Substitutions in a minibinder against a putative SnoaL-like enzyme

The target was a putative bacterial SnoaL-like aldol condensation-catalyzing enzyme.

Target sequence: MAIDENKRTAVDFFERTFNQKDPEGAAAAYLGDHYIQHNPRAADGAEGFVAFINANRERAPQTRVEIKRAVAEGDHVVLHNRFIRPGVPDLATIDIFRLEQGKIVEHWDVIQEVPEAAANANTMF

Starting binder sequence: NLSDEEMAERLKNRYPVYFEYYREKLLKAIANGESLSDVKKDMYDYLFDMGISLRNIDIFYKEAAR

All structures and effects described here are a model's predictions, unverified by experiment.

The first candidate combined Y22F and D42H in the binder. Both original residues held target R59, Y22 from helix 2 by a hydrogen bond and D42 from helix 3 by a salt bridge. Predicted binding was far weaker than in the starting design, which remained the current lead. No reliable pose emerged, plausibly because R59 lost both a hydroxyl and a negative charge.

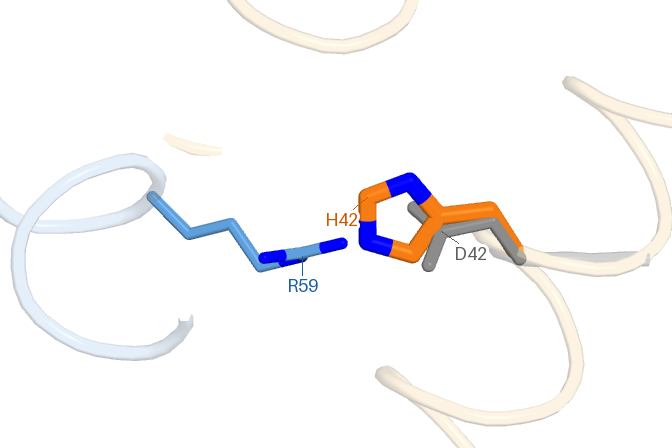
D42H by target R59, overlaid on the lead's pose, with old side chains gray, new ones orange and target residues blue. Here and below, any dashes link polar atoms that lie close in one sampled model; some don't hold up in repeat predictions, and the text doesn't count them.

Next, Y22F was paired with M50G, replacing a helix 3 methionine that grazed target R85 and E113. The variant showed greatly reduced binding in the model and could not be placed confidently. The missing hydroxyl was again a suspect, although glycine can also loosen a helix.

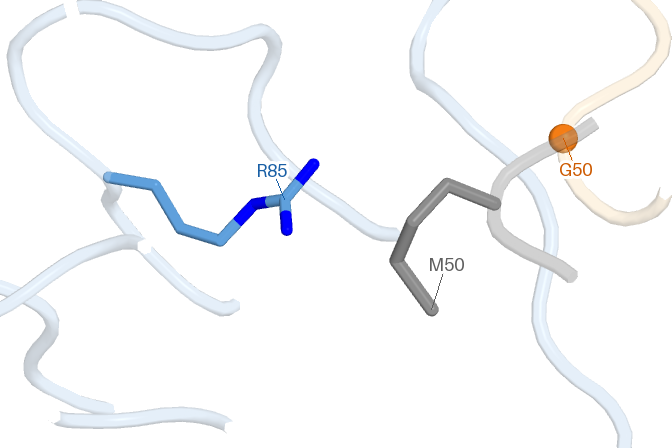
M50G near target R85.

Y21A and Y46L replaced two binder tyrosines that lay against target R59. Y21 also packed against and hydrogen-bonded to target E58, while Y46 hydrogen-bonded to target N56. Computed binding was far weaker than the current lead's. The pose became uncertain, perhaps because neither replacement offered a flat ring or a polar tip.

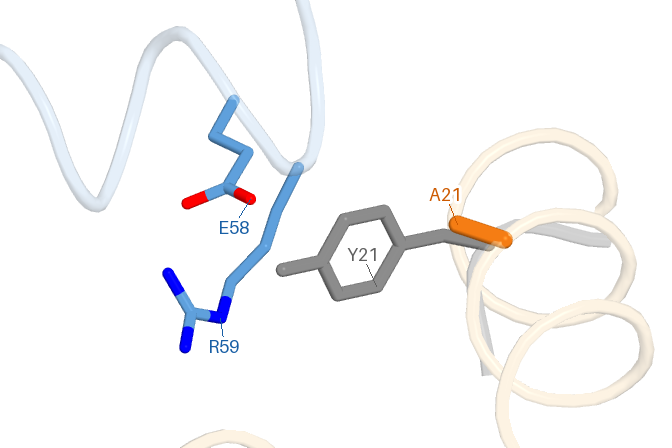
Y21A by target E58 and R59, overlaid on the lead's pose.

P16H changed a helix 2 proline resting on target G87, and M50R changed the lightly engaged methionine. Predicted binding fell sharply, leaving no dependable pose. Histidine may have crowded the target's loop, or arginine may have been repelled by target R85.

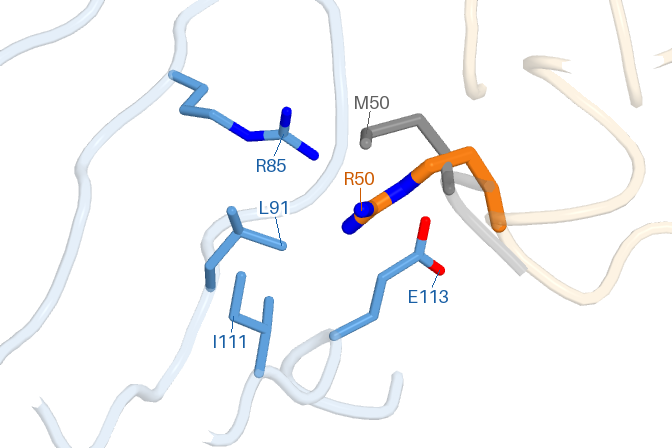
M50R among target R85, L91, I111 and E113.

R14Q came with Y46F. In binder helix 1, R14 had packed on target P89 and E116 and formed salt bridges with E113 and E116; Y46 had touched target N56 and R59. The variant's predicted affinity decreased. Q14 only brushed the target, F46 kept the R59 packing without the N56 hydrogen bond, and binder K25 lost its salt bridge to target E58. Any of these polar losses could have contributed.

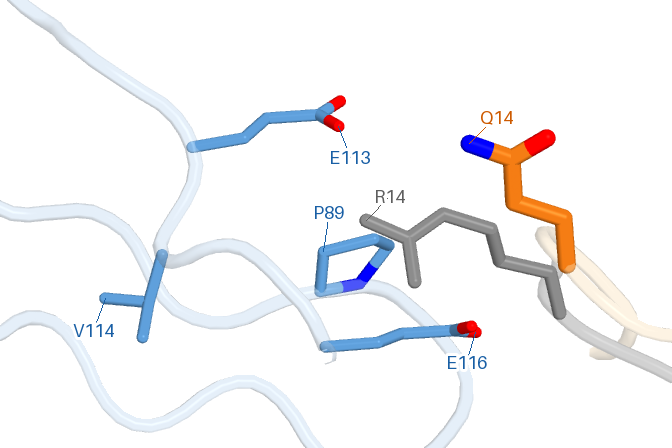
R14Q near target P89, E113, V114 and E116.

R14Y replaced the same salt-bridging arginine, while M50I altered the methionine beside target R85. The modelled association was much weaker than in the current lead, with no trustworthy pose. Tyrosine could not supply the positive charge, and branched isoleucine may have suited helix 3 less well.

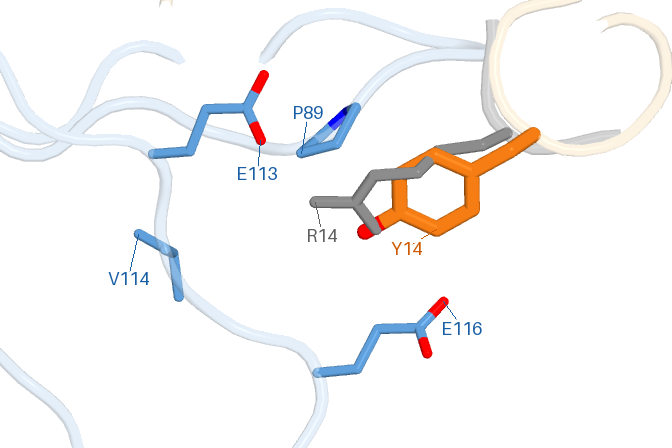
R14Y near target P89, E113, V114 and E116.

P16F and Y21K changed the binder's proline on target G87 and its tyrosine on target E58 and R59. The variant showed much poorer predicted binding and no settled placement. Phenylalanine may have been too bulky, and lysine, though complementary to E58, would have brought positive charge close to R59.

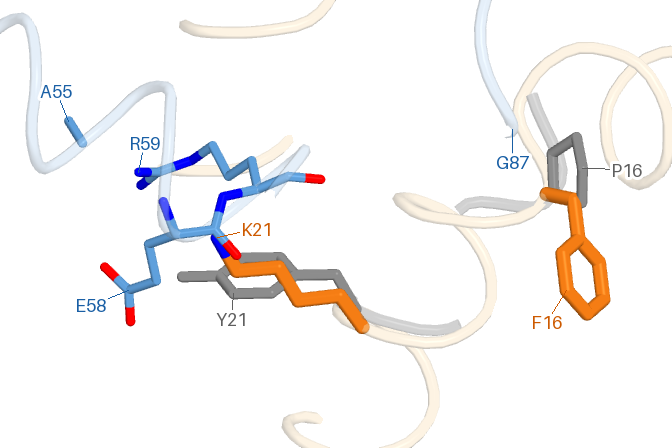
Y21K and P16F with target A55, E58, R59 and G87, overlaid on the lead's pose.

V17H and Y18S altered neighbors in helix 2. V17 had packed on target G87 and shared a backbone hydrogen bond with it; Y18 had packed on target R59 and V88 and hydrogen-bonded to R85. Computed binding fell far short of the current lead's. No pose was reliable, and serine was probably too short to reach across those target residues as Y18 had.

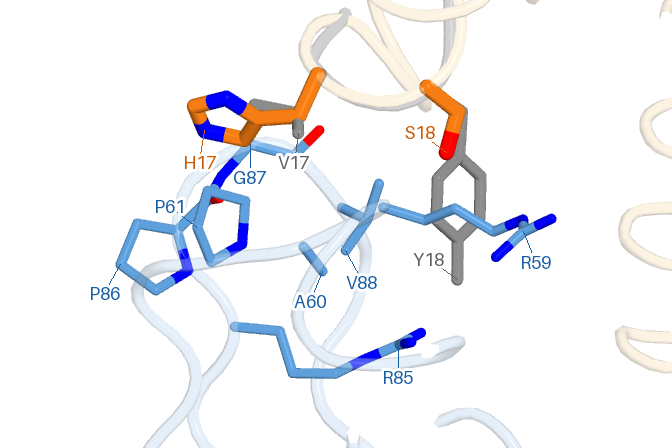
V17H and Y18S near target R59, R85, G87 and V88, overlaid on the lead's pose.

Y21E was combined with D49Q, changing the tyrosine on target E58 and R59 and a helix 3 aspartate salt-bridged to target R41. Binding after these substitutions was predicted to be greatly reduced. The model found no convincing pose, possibly because glutamate gave up the ring and faced the like charge of E58.

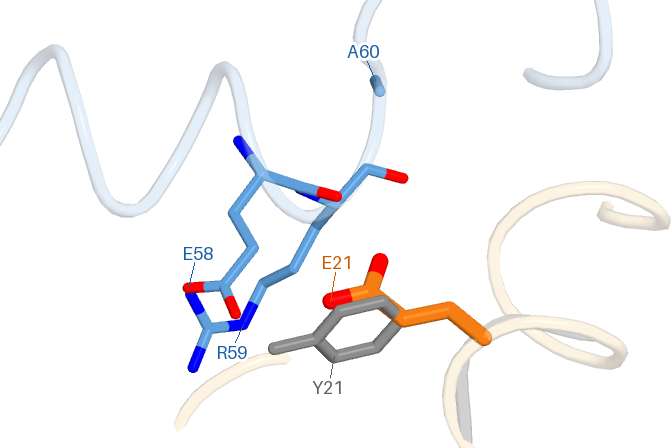
Y21E by target E58, R59 and A60, overlaid on the lead's pose.

Y46Q and M50K replaced helix 3 residues touching target N56 and R59 and, faintly, R85 and E113, respectively. Expected affinity decreased steeply, and the binder's placement was uncertain. Losing a ring while adding positive charge near two target arginines may explain this.

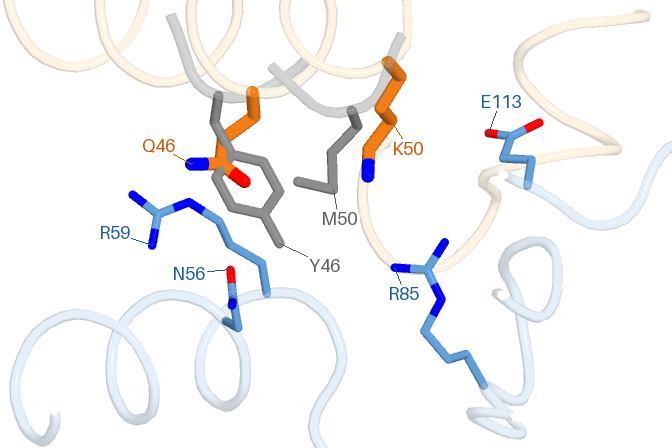
M50K and Y46Q with target N56, R59, R85 and E113, overlaid on the lead's pose.

V17P changed the valine bonded to the backbone of target G87, and Y46F removed the hydroxyl bonded to target N56. Predicted binding was far weaker than in the current lead, without a credible pose. Proline has no amide hydrogen to donate, so it may have broken the backbone pairing. Y46F had been compatible with a pose earlier, which also cast suspicion on the proline.

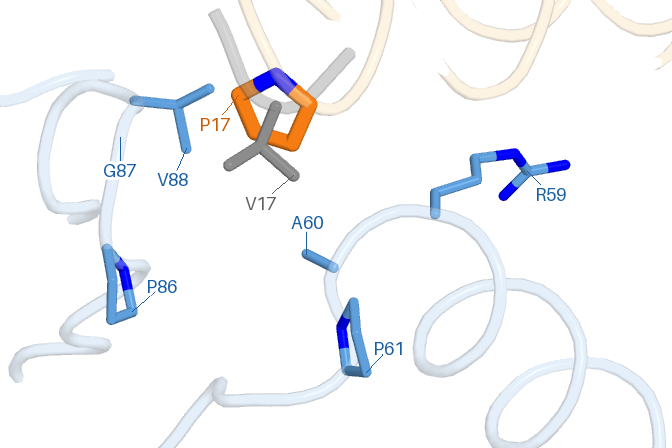
V17P near target P86, G87 and V88.

V17A and D49G shortened the valine on target G87 and the aspartate paired with target R41. The variant showed improved predicted binding and became the current lead, carrying both substitutions forward. A17 kept the backbone bond and packing with G87, G49 scarcely reached R41, and binder K25 lost its salt bridge to target E58. Those two salt bridges were apparently dispensable, but the contacts did not explain the gain.

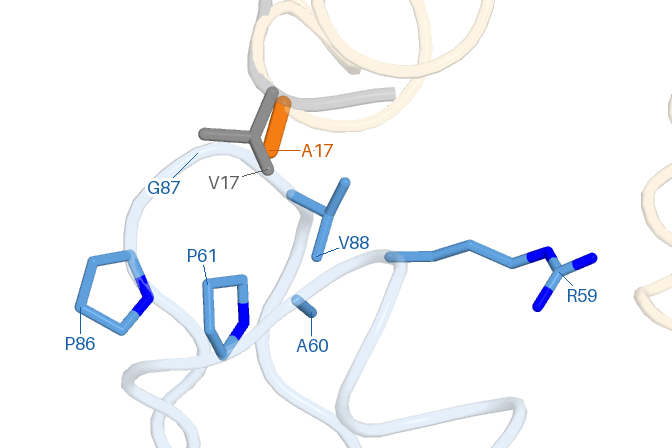
V17A near target P86, G87 and V88.

P16S and M50Q were added to this lead, in which P16 rested on target G87 and M50 grazed target R85. Computed binding was stronger, and the candidate became the current lead with all four substitutions. S16 hydrogen-bonded to the G87 backbone through both its own backbone and its side chain, while Q50 lightly touched target N56, R85 and E113. Serine's amide hydrogen and hydroxyl, both absent in proline, offered a likely reason, though neither substitution was tried alone.

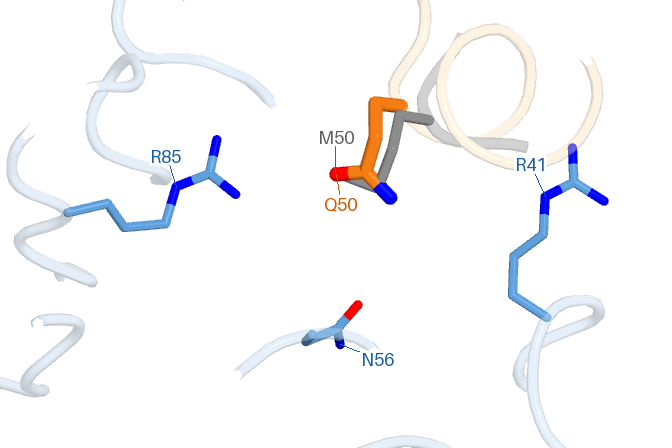
M50Q near target R41, N56 and R85.

R10K and R14Y changed two helix 1 arginines. In the current lead both formed salt bridges with target E116, and R14 also engaged E113 and P89. Predicted binding was reduced. K10 made no lasting contact, and Y14 packed on P89 and E116 without salt bridges, suggesting that packing could not replace charge pairing at this acidic patch.

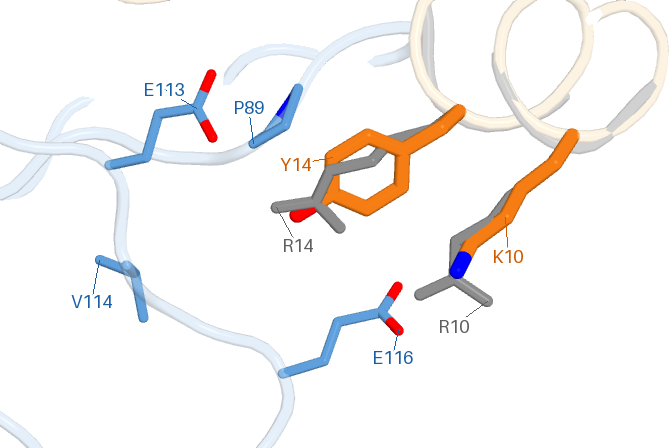
R14Y and R10K near target P89, E113, V114 and E116.

Y22D and Y46Q replaced the tyrosine hydrogen-bonded to target R59 and the one touching both N56 and R59. Modelled affinity decreased greatly. D22 hardly reached R59, and Q46 packed on it but lost the N56 bond; a new hydrogen bond from binder Q50 to target R85 did not compensate. Aspartate had a suitable charge but was probably too short.

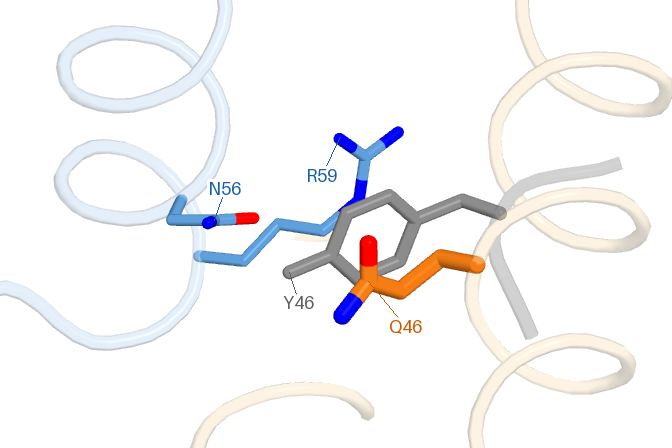
Y46Q by target N56 and R59.

R10E reversed the charge facing target E116, and Y18Q replaced the ring contacting target R59, R85 and V88. The predicted interaction was much weaker than in the current lead and yielded no firm pose. Repulsion from E116 and lost aromatic packing were both plausible causes.

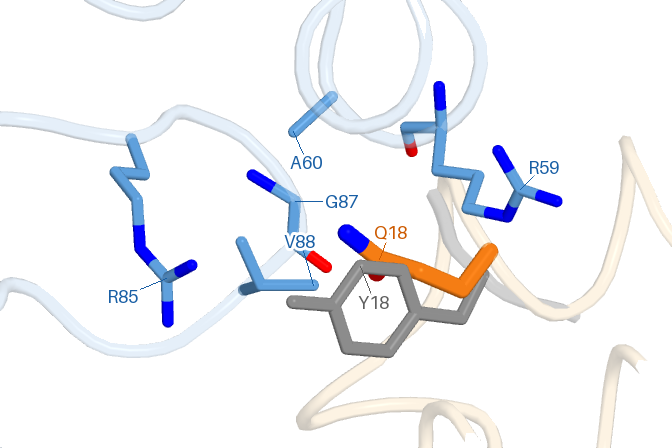
Y18Q among target R59, A60, R85, G87 and V88, overlaid on the lead's pose.

S16D and G49R changed the serine bonded to target G87 and the glycine barely in reach of target R41. The variant showed reduced binding in the model. D16 kept only the backbone-to-backbone bond, while R49 packed on R41 and made a backbone hydrogen bond with it. The lost serine hydroxyl or the adjacent positive charges may have outweighed these new contacts.

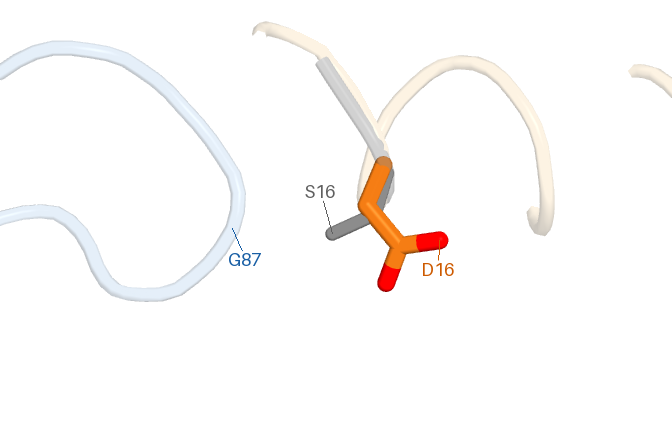
S16D by target G87.

R14V and Y18I put branched hydrophobic residues in place of the arginine paired with target E113 and E116 and the tyrosine spanning target R59, R85 and V88. Computed binding was far below the current lead's, with no clear pose. Neither side chain could reproduce the original polar bonds, which probably mattered.

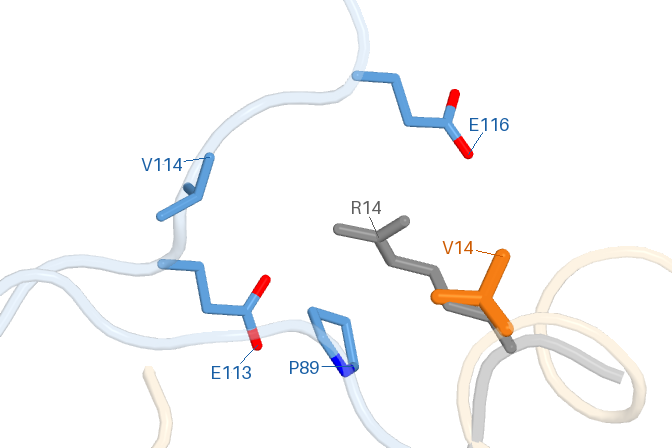
R14V near target P89, E113, V114 and E116.

Y15F and D42N were both conservative in shape. Y15, in a binder loop, had packed on target V88 and P89 and hydrogen-bonded to E113, and D42 had formed a salt bridge with target R59. Predicted binding dropped sharply and the pose became unreliable, suggesting that the hydroxyl, the charge or both were needed.

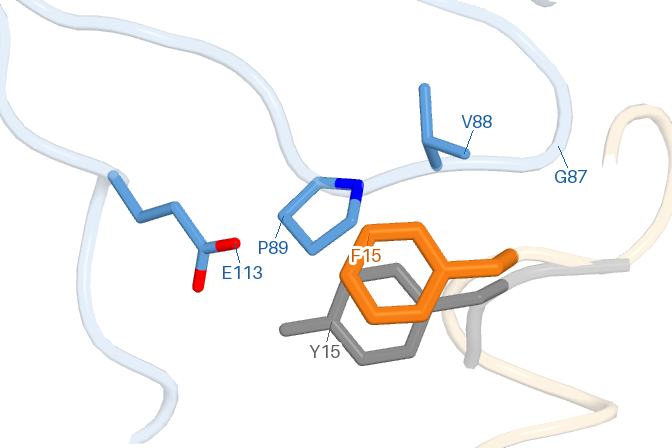
Y15F by target G87, V88, P89 and E113, overlaid on the lead's pose.

The best design overall carried P16S, V17A, D49G and M50Q. It had a confidently modelled interface and was predicted to bind far better than the starting design.

Final binder sequence: NLSDEEMAERLKNRYSAYFEYYREKLLKAIANGESLSDVKKDMYDYLFGQGISLRNIDIFYKEAAR

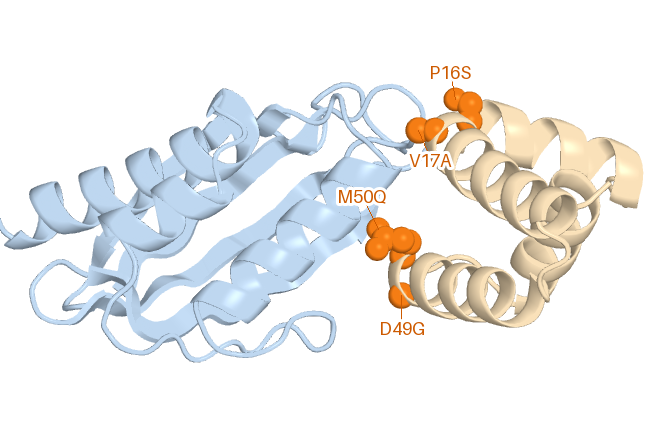
The final complex, with the target pale blue, the binder pale orange and side chains differing from the start as orange spheres.

Because substitutions always came in pairs, the preferences at individual positions were inferences. The predictions favored surrounding target R59 with binder tyrosines 18, 21, 22 and 46 and an aspartate at 42, with the tyrosines also hydrogen-bonding to target R85, E58 and N56. At target E113 and E116, they favored binder arginines at 10 and 14, together with Y15, which also covered target V88 and P89. Against the backbone of target G87, they favored small binder residues able to donate hydrogen bonds, namely serine at 16 and alanine at 17.

Binder positions 49 and 50 contributed little direct contact in the best design and accepted glycine and glutamine. The predictions disfavored candidates with bulky residues at 16 or 17, proline at 17, positive charge at 49 or 50, or loss of the interface tyrosines, the helix 1 arginines or the charge on D42.